Target, a ketosteroid isomerase-like protein from Actinomycetes: MSSETRTDRFAAALHRMDEGDPAPLLEQFAEGATLQRPEKDASGAAQDPEAFWQQYRDVFSSLSTEFSAVREEGDLGVLEWTSTGTLTTGREVSYAGVSLLEFSGDEVERFATYYDTAAFVSPEA

Starting design, a 90-residue minibinder: SLAEYYLNQIFYQAQVFKRVKEILKRARRKKARRKAAGEDDEDENEDDEEFIEALEEMLRTLRRVILRAIREYSKYGPPEAIPYLLALIQ

Modelled complex:
């Protein structure tokens, strides 16, 4: 049961966050870890995992993620995923993305995620 | 504006595209050096191949997302910019 990689553990923690419990995910980040996503200025890459994930989740009333690839080599983890959710506006979205993890020991020191942001744009916006 | 939104996304994600290409190049070189240094454990060869395949799929996904953003940009921005944007994912 416990033959998981660090990347497997991260993916499992993302599922717990989707269910409303972000603590297992937040605990994995090293002090001073950096986090990046497409909808944030790269120079403002968060060094506050709680704020980063809250900002990501703020646009959703529900979110669910499925992983099609979870791979790790050395201190680099790779995730390929699809998310479905409902925005706070009530609009349903489905989008695909990829994430990179850099580990230092058992902790995540860098997280970067990339996904199809066109899914979030209203046709008339 | 939507043009600025998509333009920002294109540049950001193209930097990631370049980084994944560099990681893939290193992974392929590492596999080649391990093979050249002698017979490797078959499990380690499978792990190398799986990681490389994941990176290759990441590049295909990133390219698809960036091309979609370029297509959306083209609806609102100057057409003269398109060749430069396409060059970012070469």
């Amino acid at each position: 049961m416990s033959s998981e990689t660090r990347t497997d553990r991260f993916a499992a923690a993302l599922h717990r966050m989707d269910e409303g419990d972000p603590a297992p995910l937040l605990e994995q980040f090293a002090e001073g870890a950096t986090l990046q996503r497409p909808e944030k200025d790269a120079s403002g890459a968060a060094q506050d995992p709680e704020a980063f994930w809250q900002q990501y989740r703020d646009v959703f009333s529900s979110l669910s993620t499925e992983f099609s690839a979870v791979r790790e080599e050395g201190d680099l983890g790779v995730l390929e995923w699809t998310s479905t959710g409902t925005l706070t506006t009530g609009r349903e979205v489905s989008y695909a993305g990829v994430s990179l993890l850099e580990f230092s020991g058992d902790e995540v020191e860098r997280f970067a995620t990339y996904y199809d942001t066109a899914a979030f744009v209203s046709p008339e916006a | 504006s939507l043009a600025e939104y998509y333009l920002n996304q294109i540049f950001y994600q193209a930097q990631v595209f370049k980084r994944v290409k560099e990681i893939l190049k290193r992974a392929r070189r590492k596999k080649a050096r391990r093979k050249a240094a002698g017979e490797d454990d078959e499990d380690e060869n499978e792990d190398d191949e799986e990681f490389i395949e994941a990176l290759e799929e990441m590049l295909r996904t990133l390219r698809r997302v960036i091309l979609r953003a370029i297509r959306e940009y083209s609806k609102y921005g100057p057409p003269e910019a398109i060749p430069y944007l396409l060059a970012l994912i070469q």

The site was a face of the target's sheet and the loops and helix beside it. Target residues Leu76, Val78, Val98, Leu100 and Tyr114 formed a hydrophobic patch, bordered by the charged Arg71, Glu73, Glu80 and Asp116, and the binder laid helices 1 and 2 across it. Nothing was measured at the bench; all structures and outcomes were computed predictions. Each candidate was built on the current lead, initially the starting design, and compared with it.

Candidate 1 carried R19F. Its predicted grip on the target loosened. In binder helix 1, Arg19 had formed a salt bridge with target Glu102, though it also lay near the like-charged target Arg110. Phenylalanine cannot make that bridge, which may have mattered, but the variant could not be placed reliably on the target.

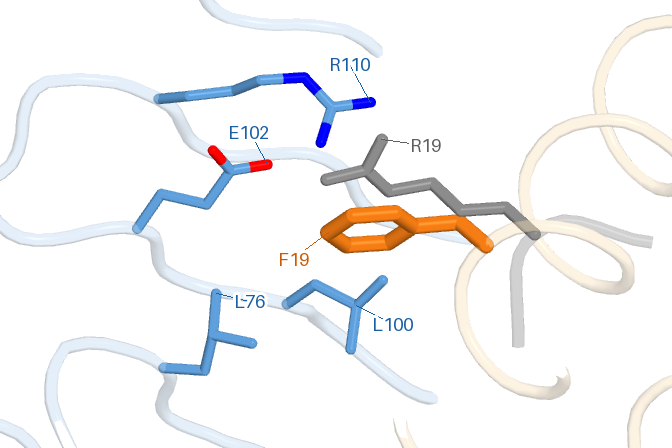
R19F near target Leu76, Leu100, Glu102 and Arg110, with the old side chain gray, the new one orange and target residues blue. Each close-up shows one of several predicted models, with close polar atoms joined by dashes; the discussion ignores those that don't recur across predictions.

Candidate 2 combined Q9L and K30N in helix 1. Bottom line on the pair: poorer predicted binding. Binder Gln9 had hydrogen-bonded to the backbone of target Pro38, and binder Lys30 had paired with target Glu73. The swaps removed an amide and a charge, respectively. With no dependable model of the complex and both changes made at once, neither could be singled out.

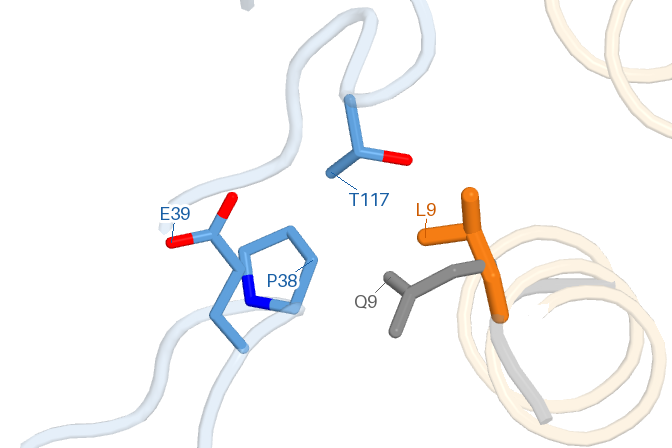
Q9L beside target Pro38, Glu39 and Thr117, with the variant laid onto the earlier design's pose.

Candidate 3 carried R68E. There was reason to expect weaker binding. Arg68, in binder helix 2, had rested against target Ala118 and formed a salt bridge with target Asp116. Glutamate would plausibly turn that attraction into repulsion, although the variant's position on the target was uncertain.

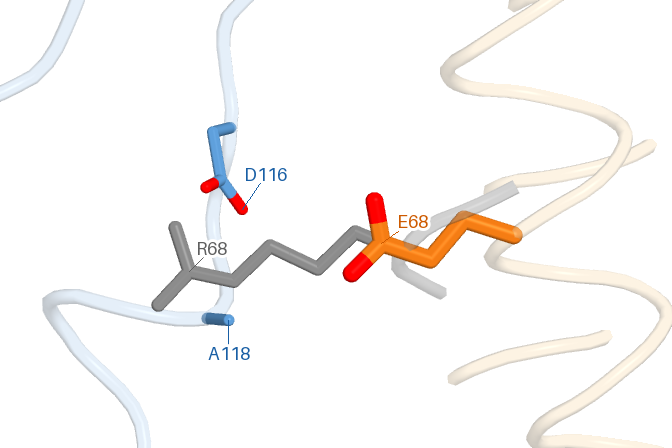
R68E beside target Asp116 and Ala118.

Candidate 4 carried Q13L. The modelled grip slackened. Gln13 of binder helix 1 had made a hydrogen bond to the backbone of target Tyr115. No trustworthy arrangement emerged, but a leucine side chain cannot satisfy a backbone polar group, a likely cost.

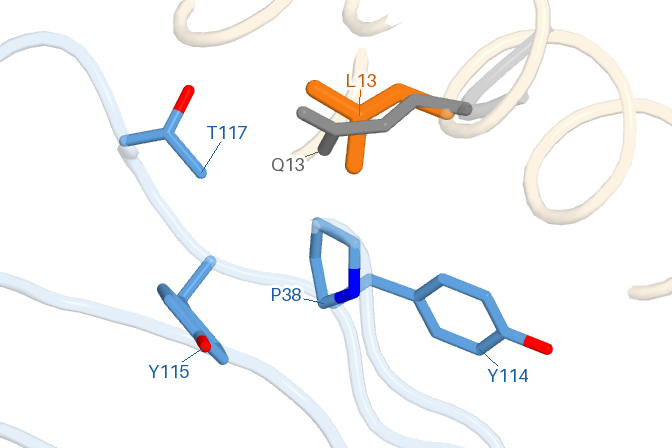
Q13L among target Pro38, Tyr114, Tyr115 and Thr117, with the variant superimposed on the earlier design's pose.

Candidate 5 carried E50W. The computed bottom line was poorer binding. Glu50 of binder helix 2 had only grazed target Arg71, and the tryptophan variant had no well-defined placement. Lost charge attraction or added bulk might have been responsible; so faint a contact did not settle it.

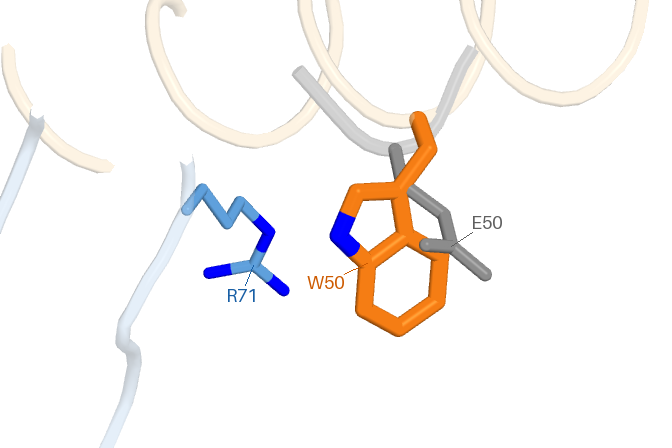
E50W next to target Arg71.

Candidate 6 carried K30F. Binding was expected to be weaker. As with the earlier asparagine, the swap removed the charge that binder Lys30 offered target Glu73, and the complex could not be modelled with confidence. Both results were consistent with a useful salt bridge there. The starting design remained the current lead.

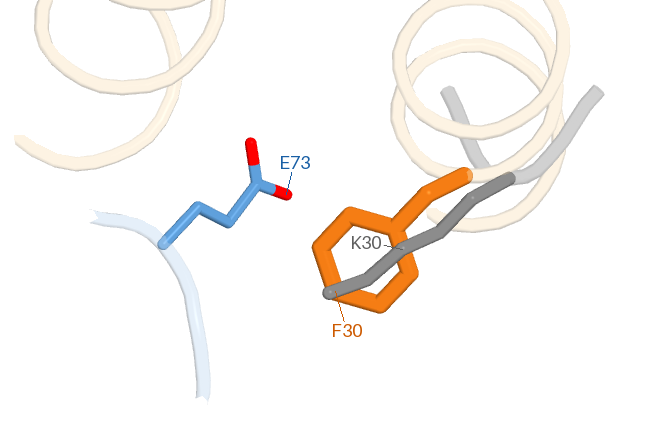
K30F next to target Glu73.

Candidate 7 combined D48L and V65I in helix 2. The predicted grip tightened greatly. Binder Asp48 had sat close to the like-charged target Glu73, whereas leucine nestled against it. Binder Val65 had touched target Asp116, and the longer isoleucine also reached target Tyr115. Elsewhere, binder Glu50 gained a salt bridge with target Arg71. Relieved repulsion and fuller packing could both have contributed, and the swaps went forward together in the current lead.

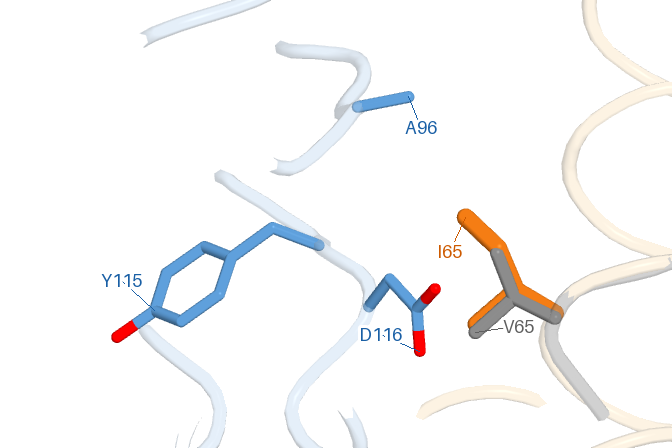
V65I beside target Ala96, Tyr115 and Asp116.

Candidate 8 carried A54N. Bottom line: far poorer predicted binding. In binder helix 2, both alanine and asparagine lay against target Arg71, but binder Val20 lost touch with target Leu100, as did binder Thr61 with target Val98. The larger, polar side chain may have nudged the helices off the hydrophobic patch.

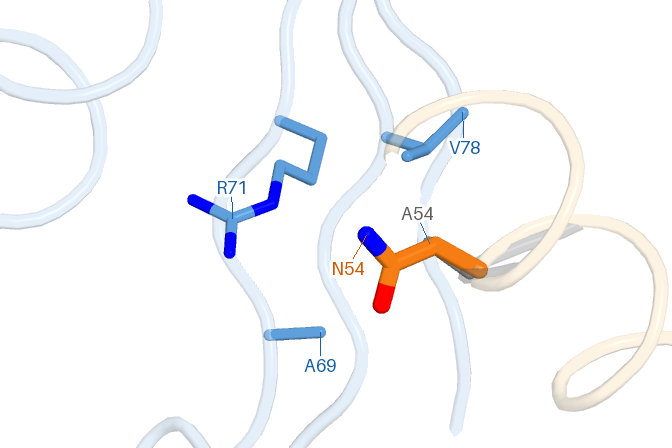
A54N among target Ala69, Arg71 and Val78.

Candidate 9 carried I65A. There was reason to expect much weaker binding. Alanine still touched target Asp116 but fell short of target Tyr115, and a new contact between binder Ile23 and target Leu100 did not compensate. Made alone, this swap suggested that the bulk of binder Ile65 mattered.

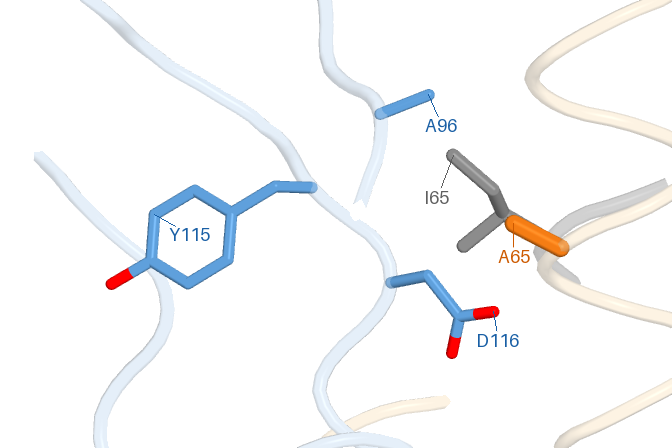
I65A beside target Ala96, Tyr115 and Asp116.

Candidate 10 carried R68H. The modelled grip neither tightened nor loosened appreciably. Histidine stayed against target Asp116 and Ala118, with a hydrogen bond to the aspartate replacing the salt bridge. Taken with R68E, this suggested that a compatible polar partner sufficed where an acid did not. The current lead kept Arg68.

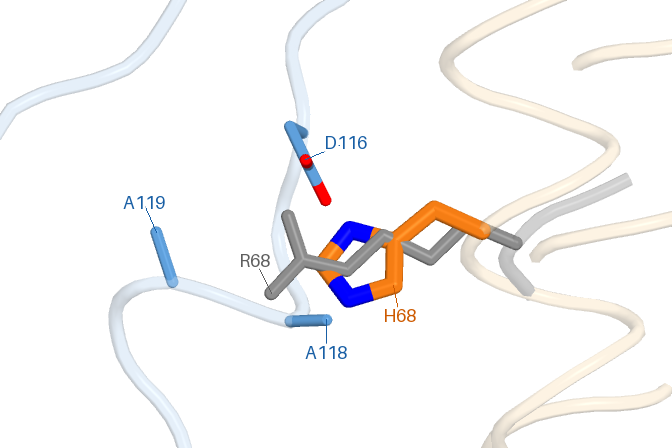
R68H near target Asp116, Ala118 and Ala119.

Candidate 11 carried F51I. The prediction came down to much poorer binding. Phe51 of binder helix 2 had covered target Arg71, Glu72, Glu73 and Val78. Isoleucine kept these neighbours and added target Leu76, so local contacts did not explain the drop. Farther off, binder Arg34 gained a salt bridge to target Glu73, but binder Gln9 and Val20 lost target Pro38 and Leu100, respectively. Trading a flat ring for a branched chain perhaps changed how the binder sat.

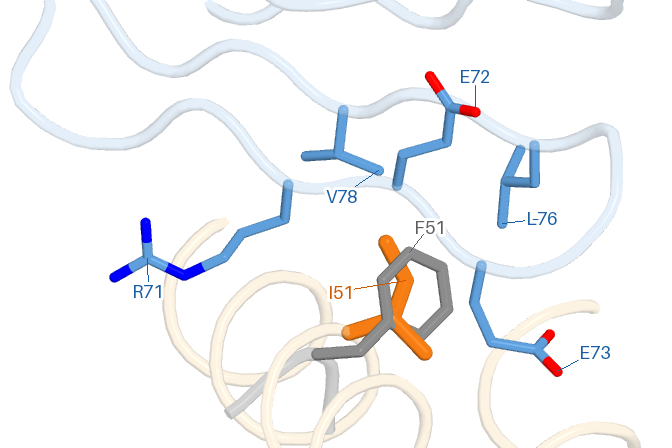
F51I among target Arg71, Glu72, Glu73, Leu76 and Val78.

Candidate 12 carried Y6D. Far weaker binding was expected. Tyr6 of binder helix 1 had leaned on target Ala118 and Val121, while aspartate found no lasting partner. Several binder residues gained contact with target Tyr114, but binder Gln9 lost packing and binder Gln13 its hydrogen bond to target Tyr115. A short, charged side chain seemed ill suited to this nonpolar edge.

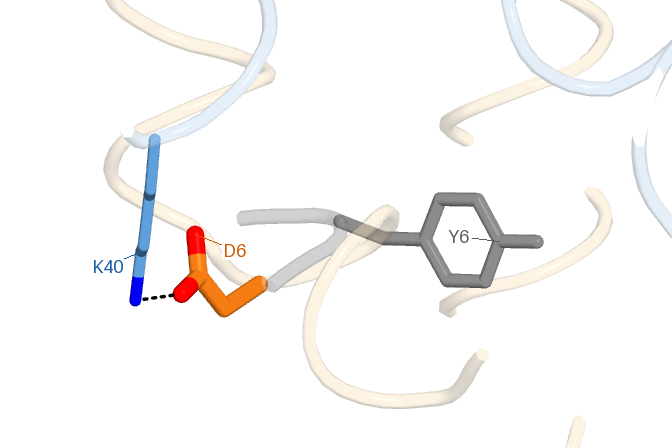
Y6D with target Lys40, the old binder laid onto the new pose.

Candidate 13 carried E57S. The computed grip became much tighter. Glu57 of binder helix 2 had held a negative charge near target Glu80. Serine hydrogen-bonded to that glutamate instead, and binder Met58 also came into contact with it. Replacing a repelling acid with a small hydrogen-bond donor probably explained the gain. This candidate became the current lead.

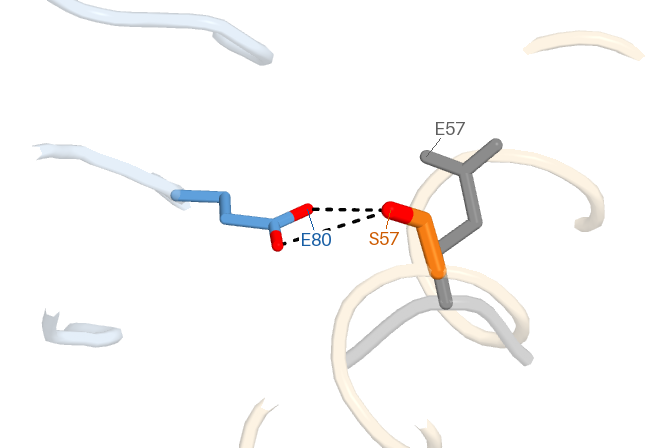
E57S next to target Glu80.

Candidate 14 carried L62K. Bottom line on this swap: far poorer modelled binding. Leu62 of binder helix 2 had sat on target Val98. Lysine touched both Val98 and Tyr114 of the target, but brought a charge onto the hydrophobic patch, where shedding its water would probably be costly. Contacts elsewhere lapsed, including that of binder Met58 with target Glu80.

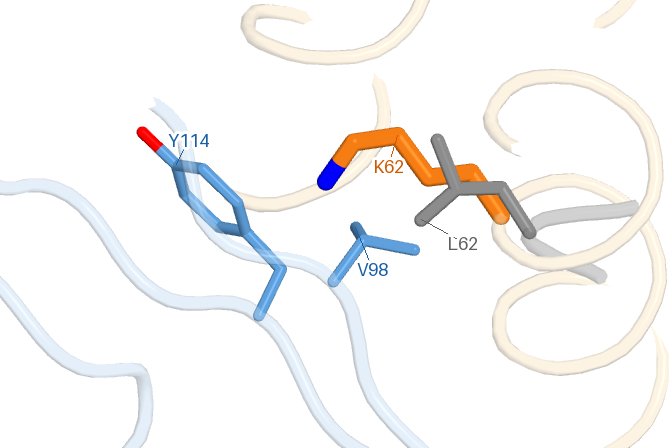
L62K beside target Val98 and Tyr114.

Candidate 15 carried I65T. There were grounds to expect much weaker binding. Like valine and alanine, threonine met target Asp116 without reaching target Tyr115. Binder Met58 also exchanged its contact with target Glu80 for one with target Leu100. Branching alone appeared insufficient without isoleucine's nonpolar reach.

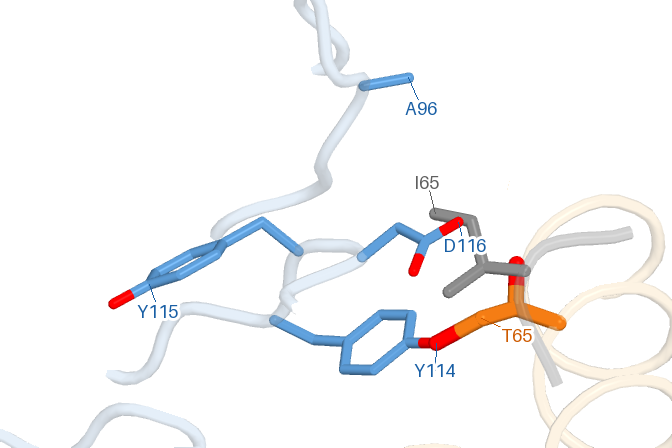
I65T among target Ala96, Tyr114, Tyr115 and Asp116.

Candidate 16 carried M58H. Its predicted grip loosened sharply. Met58 of binder helix 2 had lain across target Val78, Glu80 and Val98. Histidine retained those neighbours and added target Leu79, so lost contacts were not the explanation. A rigid, polar ring may have suited the valines less well than flexible methionine.

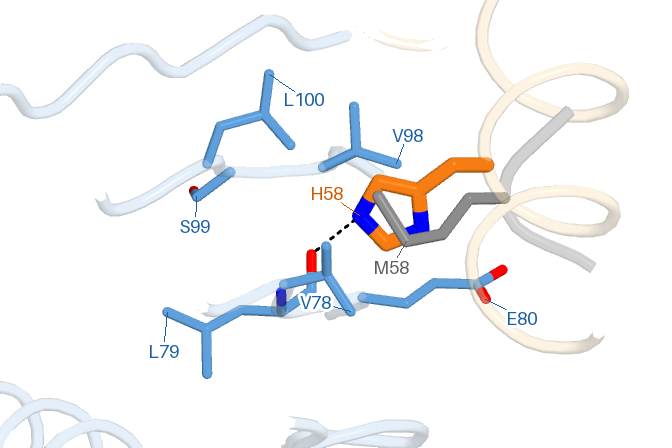
M58H among target Val78, Leu79, Glu80, Val98, Ser99 and Leu100.

Candidate 17 carried A69L. Bottom line: improved predicted binding. Ala69 of binder helix 2 had made no consistent contact, whereas leucine reached target Ala118, probably extending the nonpolar interface. Binder Val16 and Arg68 picked up target Leu100 and Ala119, respectively. Binder Arg19 lost its salt bridge to target Glu102, which was apparently dispensable in this setting. The swap was kept.

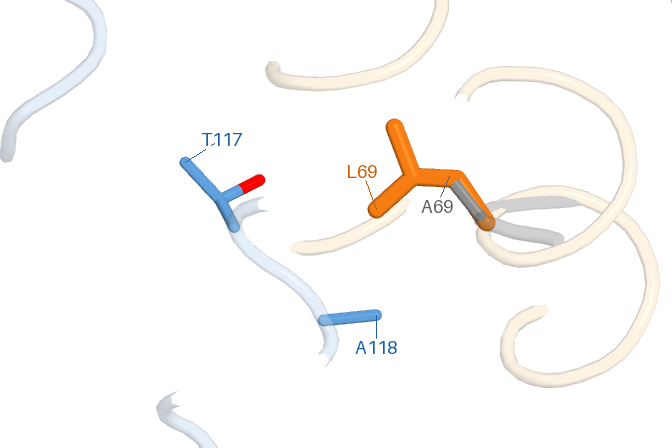
A69L beside target Thr117 and Ala118.

The best design overall carried D48L, E57S, V65I and A69L. It had a confidently modelled interface and was predicted to bind far better than the start.

Its sequence: SLAEYYLNQIFYQAQVFKRVKEILKRARRKKARRKAAGEDDEDENEDLEEFIEALESMLRTLRRIILRLIREYSKYGPPEAIPYLLALIQ

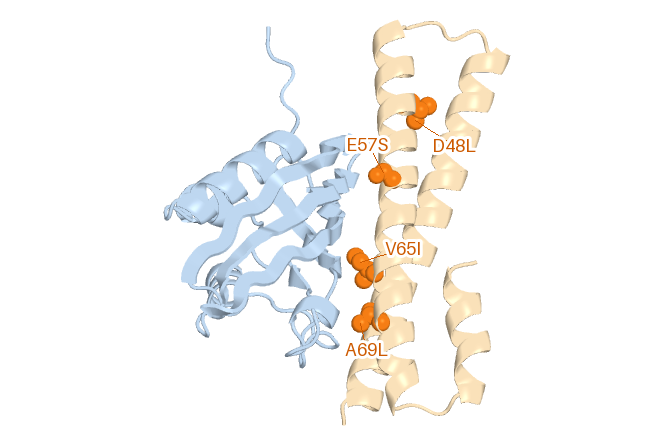
The whole final complex, with the target pale blue, the binder pale orange and the side chains that differ from the start as orange spheres.

Against this target, the predictions favored nonpolar side chains of particular shapes along binder helix 2: aromatic Phe51, small Ala54, Met58 and Leu62 over the target's valines, Ile65 reaching target Tyr115, and Leu69 on target Ala118. In binder helix 1, they favored Tyr6 against target Val121 and the amide of Gln13, and perhaps of Gln9, bonding to the target's backbone. Binder Tyr12 and Val16 covered target Tyr114, though neither was varied.

Around the charged rim, the predictions favored complementary partners: binder Ser57 for target Glu80, binder Lys30 for target Glu73, and arginine or histidine at binder position 68 for target Asp116. Binder Glu50, facing target Arg71, fared better than tryptophan. They argued against acids at binder positions 6, 57 and 68, and possibly at 48, which was never changed alone. They also disfavored shortening binder Ile65 or placing charged or polar side chains over the hydrophobic patch.